Designing a helical minibinder against SarZ

The target is SarZ, an HTH-type transcriptional regulator from Bacillota: MNISMYTYQKQIERIYRKLNHRSTDFLRPYYEKYQISELQYRVLSHIQEHTACTIGACAKALQQDAGNMSATCKKLEKLGYIFRKRSVSDERVVLLYPTESGKACIHTIHDAMYQHYQKQWNHYNDKDKELIVNGLQKLEQFIEMINEKEDPHE

The starting design is a 68-residue, three-helix minibinder: SRRERIFRELLDASREARRTGSFSAFYRFRDLYQRYLREDRADFPPEERFVLLVAAVVVKAMLLLGIR

The predicted pose of the binder on its target:
């Protein structure tokens, strides 16, 4: 292994912690406006991307137990953001759909995210943007080369 | 092994997040990575820990910078 890897590991760990510390604080007013928690936002967002998903599939995708997922969906339904239907082919299966209000909520939050990230990105000049993108591309290459060589792990 | 399955799952999730740019995919990776940090990291060799750390940085940076 590369001896310098440990030196870069600490630096990269520090970068990761900084990226996580403040990444979504700007969303708090939107969560308050729409009366949802972060989990409820994530569930609503998932349902919008995967409409007609089952409660079980949504629970698995979001790593929630079925009881917690059912309670979250019940709250989102009371807020008017989703509706539930039993499958016509299997009444034991409950399918989840976004309402128009739920779609509007998610679109507003995602637009706010895009505007926030674009505003930050636009503080960099073109040379710095290129440096950042090139660096990320090299890190992607590193990940993929390791993954290919580690395939025998399976 | 459980370690190899977790490693593969995290790398696949990171690739999916980078490929699609969907918020759902980013959050799935974040959740898997946070669980790995809490429950599984100690069982991993340093090389795999480093690869997963790099994947987490790339995924998070792409989300924050709006690069797709």
């Amino acid at each position: 292994m590369n001896i310098s890897m440990y030196t870069y590991q600490k630096q990269i760990e520090r970068i990761y912690r900084k990226l996580n510390h403040r990444s979504t604080d700007f969303l708090r007013p939107y969560y308050e406006k729409y009366q949802i928690s972060e989990l409820q936002y994530r569930v609503l967002s998932h349902i919008q991307e995967h409409t007609a998903c089952t409660i079980g599939a949504c629970a698995k995708a979001l790593q929630q137990d079925a009881g917690n997922m059912s309670a979250t969906c019940k709250k989102l339904e009371k807020l008017g953001y989703i509706f539930r239907k039993r499958s016509v082919s299997d009444e034991r299966v409950v399918l989840l759909y976004p309402t128009e209000s739920g779609k509007a909520c998610i679109h507003t939050i995602h637009d706010a995210m895009y505007q926030h990230y674009q505003k930050q990105w636009n503080h960099y000049n073109d040379k710095d943007k290129e440096l950042i993108v090139n660096g990320l591309q090299k890190l992607e290459q590193f990940i993929e080369m390791i993954n290919e060589k580690e395939d025998p792990h399976e | 092994s459980r370690r190899e399955r977790i490693f593969r799952e995290l790398l696949d999730a990171s690739r999916e997040a980078r490929r699609t740019g969907s918020f759902s995919a980013f959050y799935r990776f974040r959740d898997l990575y946070q669980r790995y940090l809490r429950e599984d990291r100690a069982d991993f060799p340093p090389e795999e820990r480093f690869v997963l750390l790099v994947a987490a940085v790339v995924v998070k940076a792409m989300l924050l910078l709006g690069i797709r």

The site is mostly helical. Binder helix 3 lies along a largely hydrophobic surface that includes target I12, Y16, L19, W121, L136, L139, F142 and I143. Helix 1 faces acidic target residues, among them E140 and E144, and helix 2 meets target Y41, R42 and E49.

All structures and outcomes here are a model's predictions, not measurements. Each variant changes binder residues in the running best, initially the starting design, and is compared with it.

The first variant is R18->E + A56->E + G66->L. Binder R18 forms salt bridges with target E140 and E144, A56 rests against target Y16, and loop residue G66 grazes target Y117 and Q118. The variant ranks far worse, and the model cannot place it reliably. A glutamate facing two acids would probably be repelled, and another may be costly to bury against the tyrosine, but the effects cannot be separated.

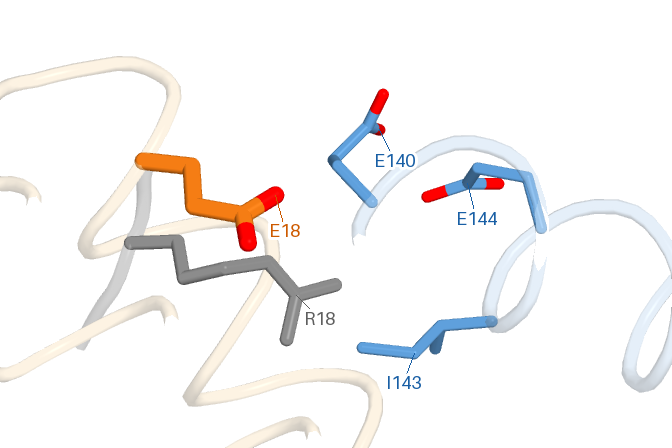
R18->E beside target E140, I143 and E144, with the old side chain gray, the new one orange and target residues blue. Each close-up shows one of several predicted models, with close polar atoms joined by dashes; the discussion ignores those that don't recur across predictions.

L65->Q alters a leucine near the end of helix 3 that sits against target W121. It is predicted to diminish binding. No dependable bound structure emerges, but a polar amide is plausibly a poorer partner than leucine for the tryptophan ring.

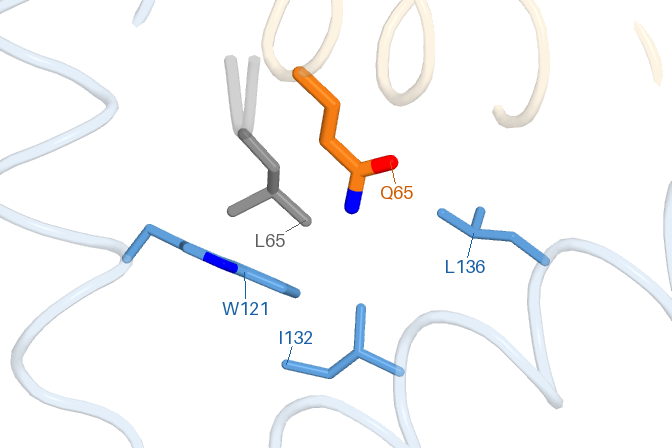
L65->Q with target W121, I132 and L136.

In L11->V + R35->N + L53->M, the old binder L11 touches target N147, R35 just reaches target Q63, and L53 lies against target I12 and E13. The predicted effect is negative, and the binder's placement is uncertain. Valine may fall short of its partner, or flexible methionine may fit less snugly than leucine.

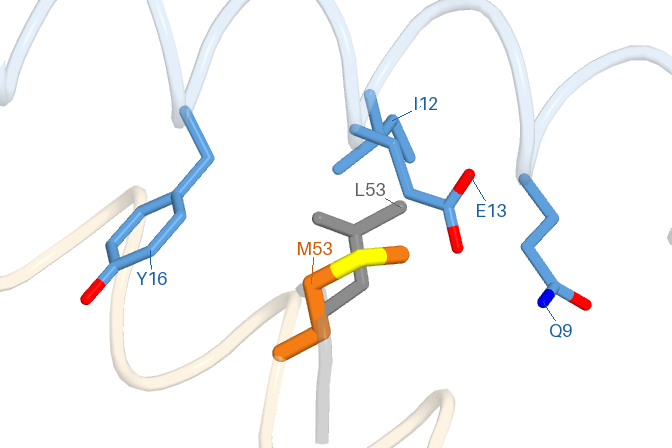
L53->M among target Q9, I12, E13 and Y16.

L53->Y changes only that helix 3 leucine next to target I12 and E13. This variant ranks worse. Its contacts cannot be modelled with confidence, though the aromatic ring may be too bulky for the space beside target Y16.

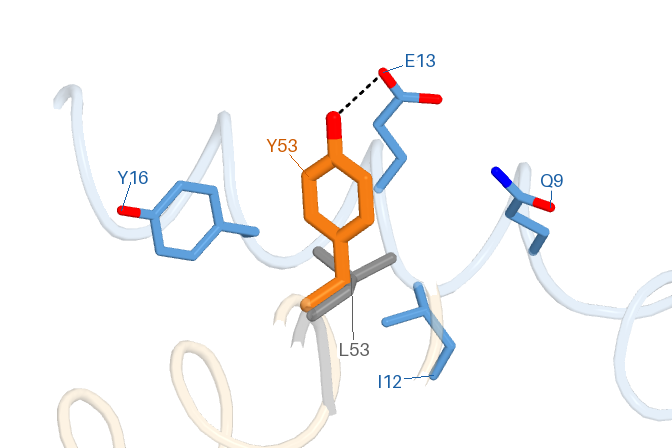
L53->Y among target Q9, I12, E13 and Y16.

S24->H + L53->K + A55->I replaces the same leucine, a helix 2 serine that hydrogen bonds to target E49, and an alanine that brushes target I143. By the model, the variant is less likely to bind, and it has no clear placement. Burying a lysine or losing the serine's bond could be responsible. All three replacements of binder L53 fit a preference for leucine, although only tyrosine is tested alone.

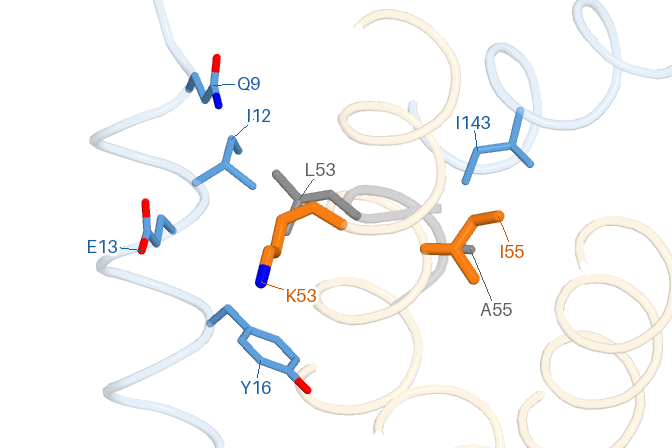
L53->K and A55->I with target Q9, I12, E13, Y16 and I143.

R19->E, still on the starting design, reverses the charge of a helix 1 residue with no lasting target contact. It is predicted to boost binding greatly and becomes the running best. The glutamate has no steady partner on the target either. Elsewhere, binder S22 gains a hydrogen bond to target E49, and binder L64 loses contact with target S23. These shifts hardly explain so large a gain. Possibly the acid steadies helix 1 by offsetting the positive charges of nearby binder R15 and R18.

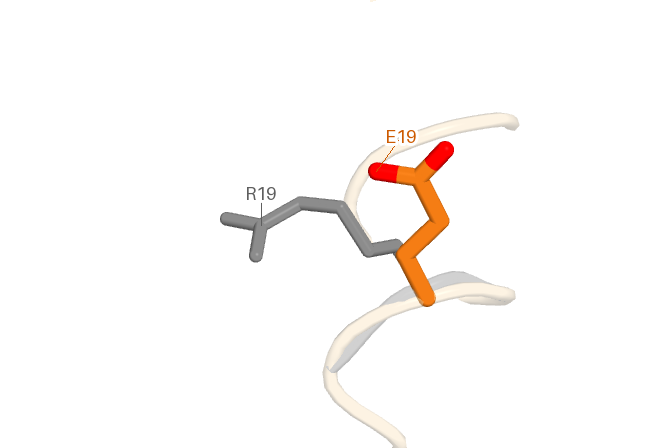
R19->E, with no target residue close enough to draw.

R28->Y + V54->I + A61->V spans helices 2 and 3. Binder R28 skims target A61 and Q63, binder V54 nestles among target L139, F142 and I143, and binder A61 touches target L136. The variant ranks far worse and yields no trustworthy complex. Isoleucine may overfill a close-fitting pocket, but either other change could account for the loss.

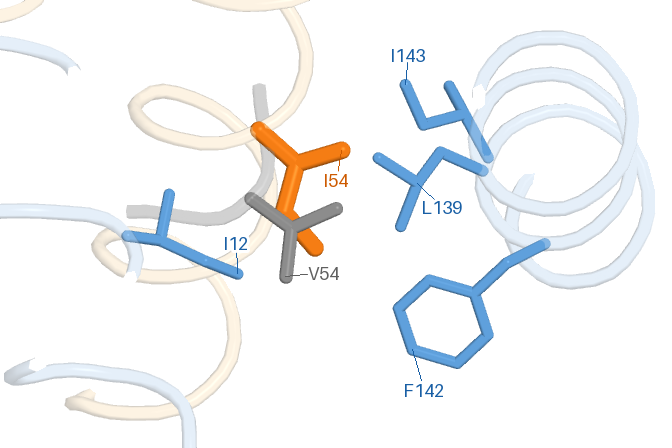
V54->I among target I12, L139, F142 and I143.

S22->N + F23->V + A56->S affects the loop serine bonded to target E49, the phenylalanine against target H110 and M113, and the alanine against target Y16. The variant is predicted to bind far more weakly, with no settled position on the target. Valine probably covers less surface than the ring, and the other changes may disturb close fits.

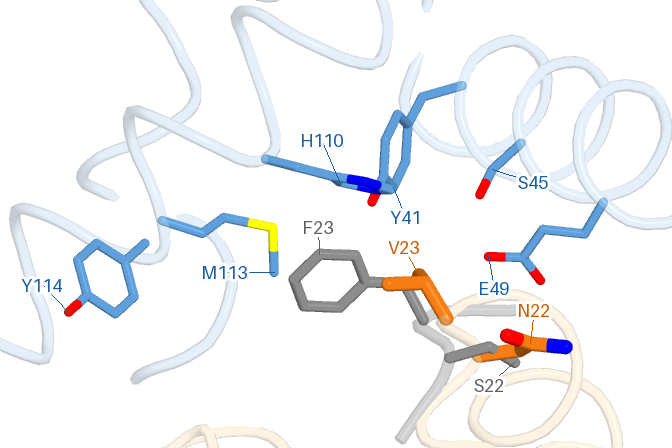
F23->V and S22->N near target E49, H110 and M113.

P46->Q replaces a proline early in helix 3 that lightly touches target M5. The ranking is essentially unchanged, so the change is not kept. The glutamine lies against target Y6 and hydrogen bonds to target Q9, gains that may only offset the loss of proline's rigidity.

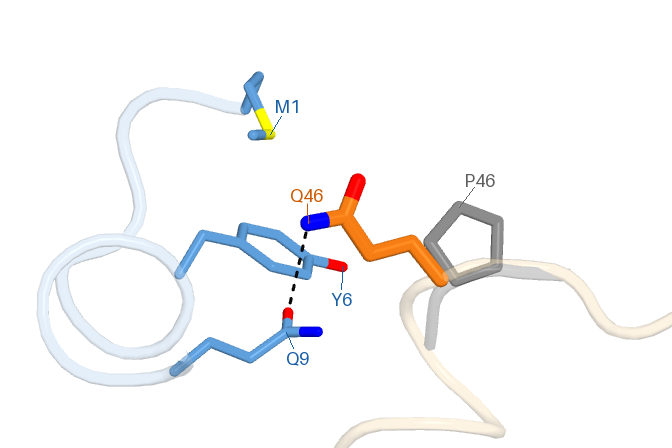
P46->Q with target M1, Y6 and Q9.

In F7->L + L11->R + A61->V, binder F7 grazes target I146, L11 meets target N147, and binder A61 meets target L136. The predicted effect is neutral, and the running best stands. The arginine keeps the old contact and adds a salt bridge to target E150, while the valine reaches target L19 as well as L136. Helix 3 gains further contacts, but binder R15 loses its salt bridge to target E144 and binder R8 its hydrogen bond to target N147. Gains and losses may cancel.

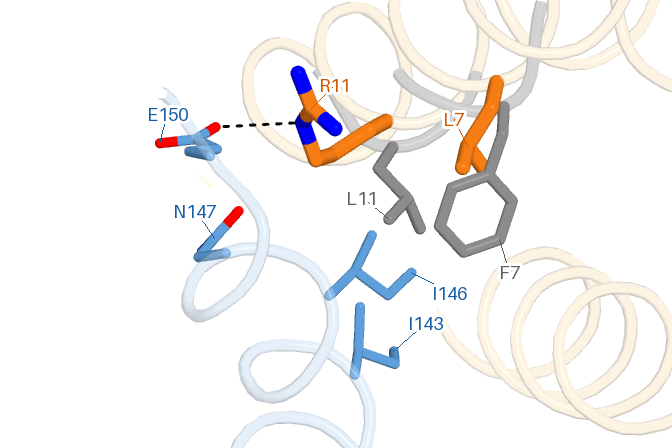
L11->R and F7->L with target I143, I146, N147 and E150.

R28->Y now comes alone, replacing the helix 2 arginine at the fringe of target A61 and Q63. It ranks far worse. The tyrosine settles against target A61, and binder P46 and E47 gain contacts with target Y6. Binder S24 trades its side-chain hydrogen bond to target E49 for a backbone one, and binder R8 loses its bond to target N147. The ring may nudge the binder out of position, though the contacts do not clearly explain the size of the drop.

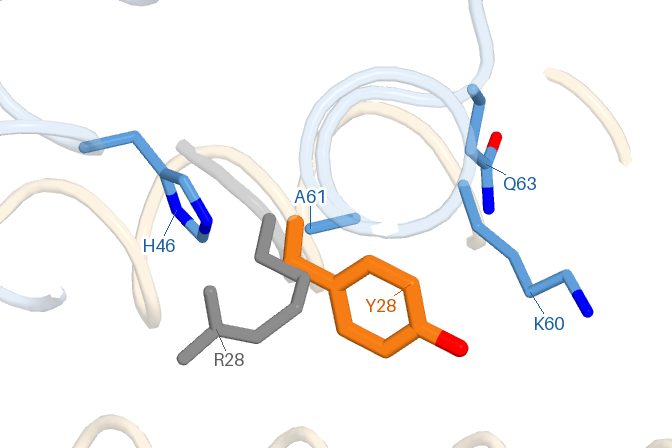
R28->Y near target H46, K60, A61 and Q63.

R18->A + A56->S + L65->F replaces the arginine paired with target E140 and E144, the alanine on target Y16 and the leucine on target W121. The model finds this variant much less likely to bind and gives it no reliable placement. Alanine cannot form the salt bridges, which is a likely cost, and phenylalanine may crowd the tryptophan.

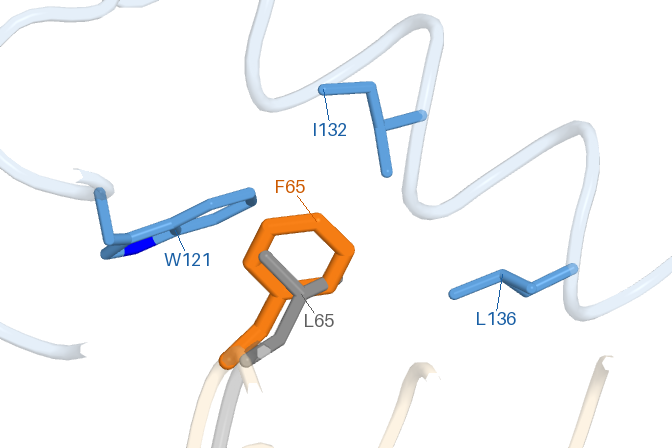
L65->F with target W121, I132 and L136.

R28->Y + P46->Q + L63->F changes three residues with only glancing contacts: the arginine with target A61 and Q63, the proline with target M5, and the helix 3 leucine with target Y117. The variant is predicted to bind more tightly, and all three changes enter the running best. Binder Y28 now lies against target Q63, Q46 again engages target Y6 and Q9, and F63 reaches target M113. Since the tyrosine alone ranks far worse and the glutamine alone is neutral, the phenylalanine's hydrophobic contact is a plausible contributor. It is never tested alone, however, and the changes may depend on one another.

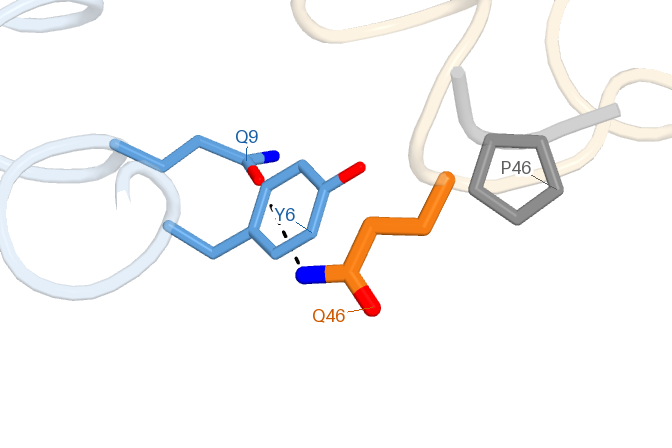
P46->Q with target Y6 and Q9.

E4->R reverses a charge early in helix 1, where the glutamate has no consistent target contact. The predicted effect is strongly negative. The arginine finds no steady partner, while binder R41 loses its salt bridge to target E13 and binder V54 loses touch with target F142. These distant losses suggest a shift of the whole binder, for reasons that are unclear.

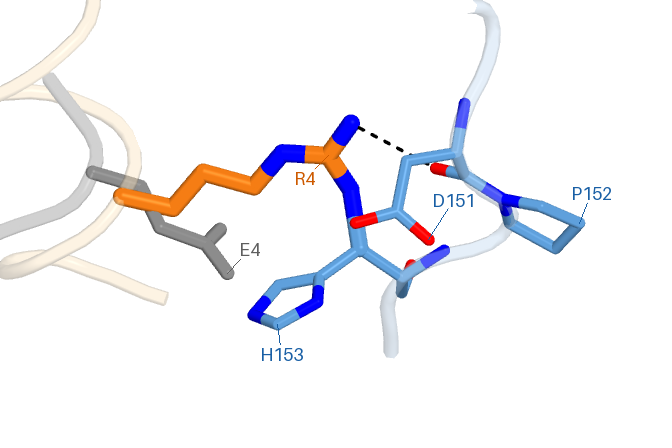
E4->R near target D151, P152 and H153.

R18->K + S24->N + Q46->Y alters a polar contact on each helix. Binder R18 pairs with target E140 and E144, S24 hydrogen bonds to target H46 and E49, and Q46 meets target Y6 and Q9. The variant ranks far worse, and its bound arrangement is unresolved. Lysine keeps the charge and asparagine stays polar, so exact reach and geometry may matter here, though the tyrosine could also be the cause.

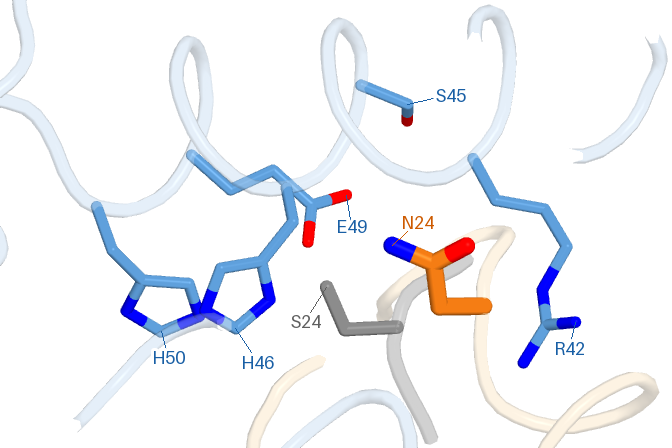
S24->N among target R42, S45, H46, E49 and H50.

In E4->R + R30->Q + A61->V, binder E4 has no steady target partner, R30 on helix 2 pairs with target E38 but sits near the like charge of target R42, and binder A61 touches target L136. The variant is predicted to boost binding and becomes the running best. This time binder R4 forms a salt bridge with target E150, while Q30 just brushes target N20 and V61 contacts target L19 and L136. Binder Q34 and K60 gain hydrogen bonds to target Y16 and N20, respectively, and binder V58 reaches target L136. Relief of repulsion and fuller packing may outweigh the lost salt bridge. The credit belongs to the combination, as E4->R alone ranks far worse and A61->V also appears in neutral and far worse variants.

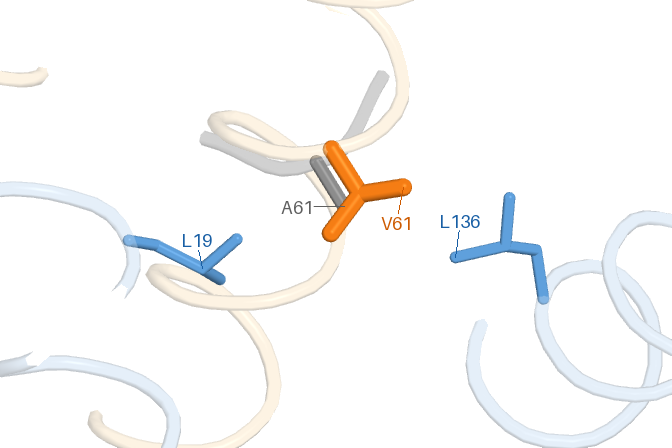
A61->V with target L19 and L136.

The best design overall carries E4->R + R19->E + R28->Y + R30->Q + P46->Q + A61->V + L63->F and ranks far better than the start, with a confidently predicted interface: SRRRRIFRELLDASREARETGSFSAFYYFQDLYQRYLREDRADFPQEERFVLLVAAVVVKVMFLLGIR

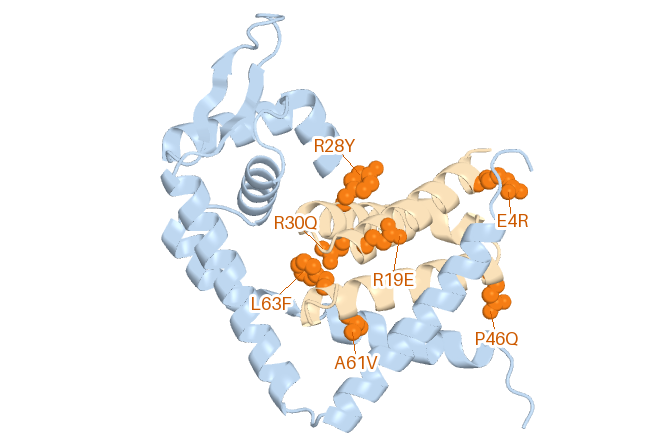
The final complex, with the target pale blue, the binder pale orange and side chains that differ from the start as orange spheres.

The predictions favor a binder whose helix 3 presents a closely fitted hydrophobic face to SarZ. Binder F50, V51, L53, V54, V57, V58 and V61 carry that face, with small A56 against target Y16, F63 against target M113 and L65 against target W121. Single changes support leucine over tyrosine at position 53 and over glutamine at 65. Combined changes hint at avoiding polar residues at 56 and extra bulk at 54.

Around this core, the predictions favor arginines at binder 15 and 18 facing target E140 and E144, serines at 22 and 24 for target E49, and an aromatic ring at 23 for target H110 and M113, although none is tested in isolation. Glutamate at binder 19 is the clearest single gain, despite lying outside the contact surface. Near target R42, the best design has acidic D31 and neutral Q30, avoiding a like charge. Arginine at binder 4 and tyrosine at 28 are favored only alongside their accompanying changes, and the predictions argue against introducing either alone.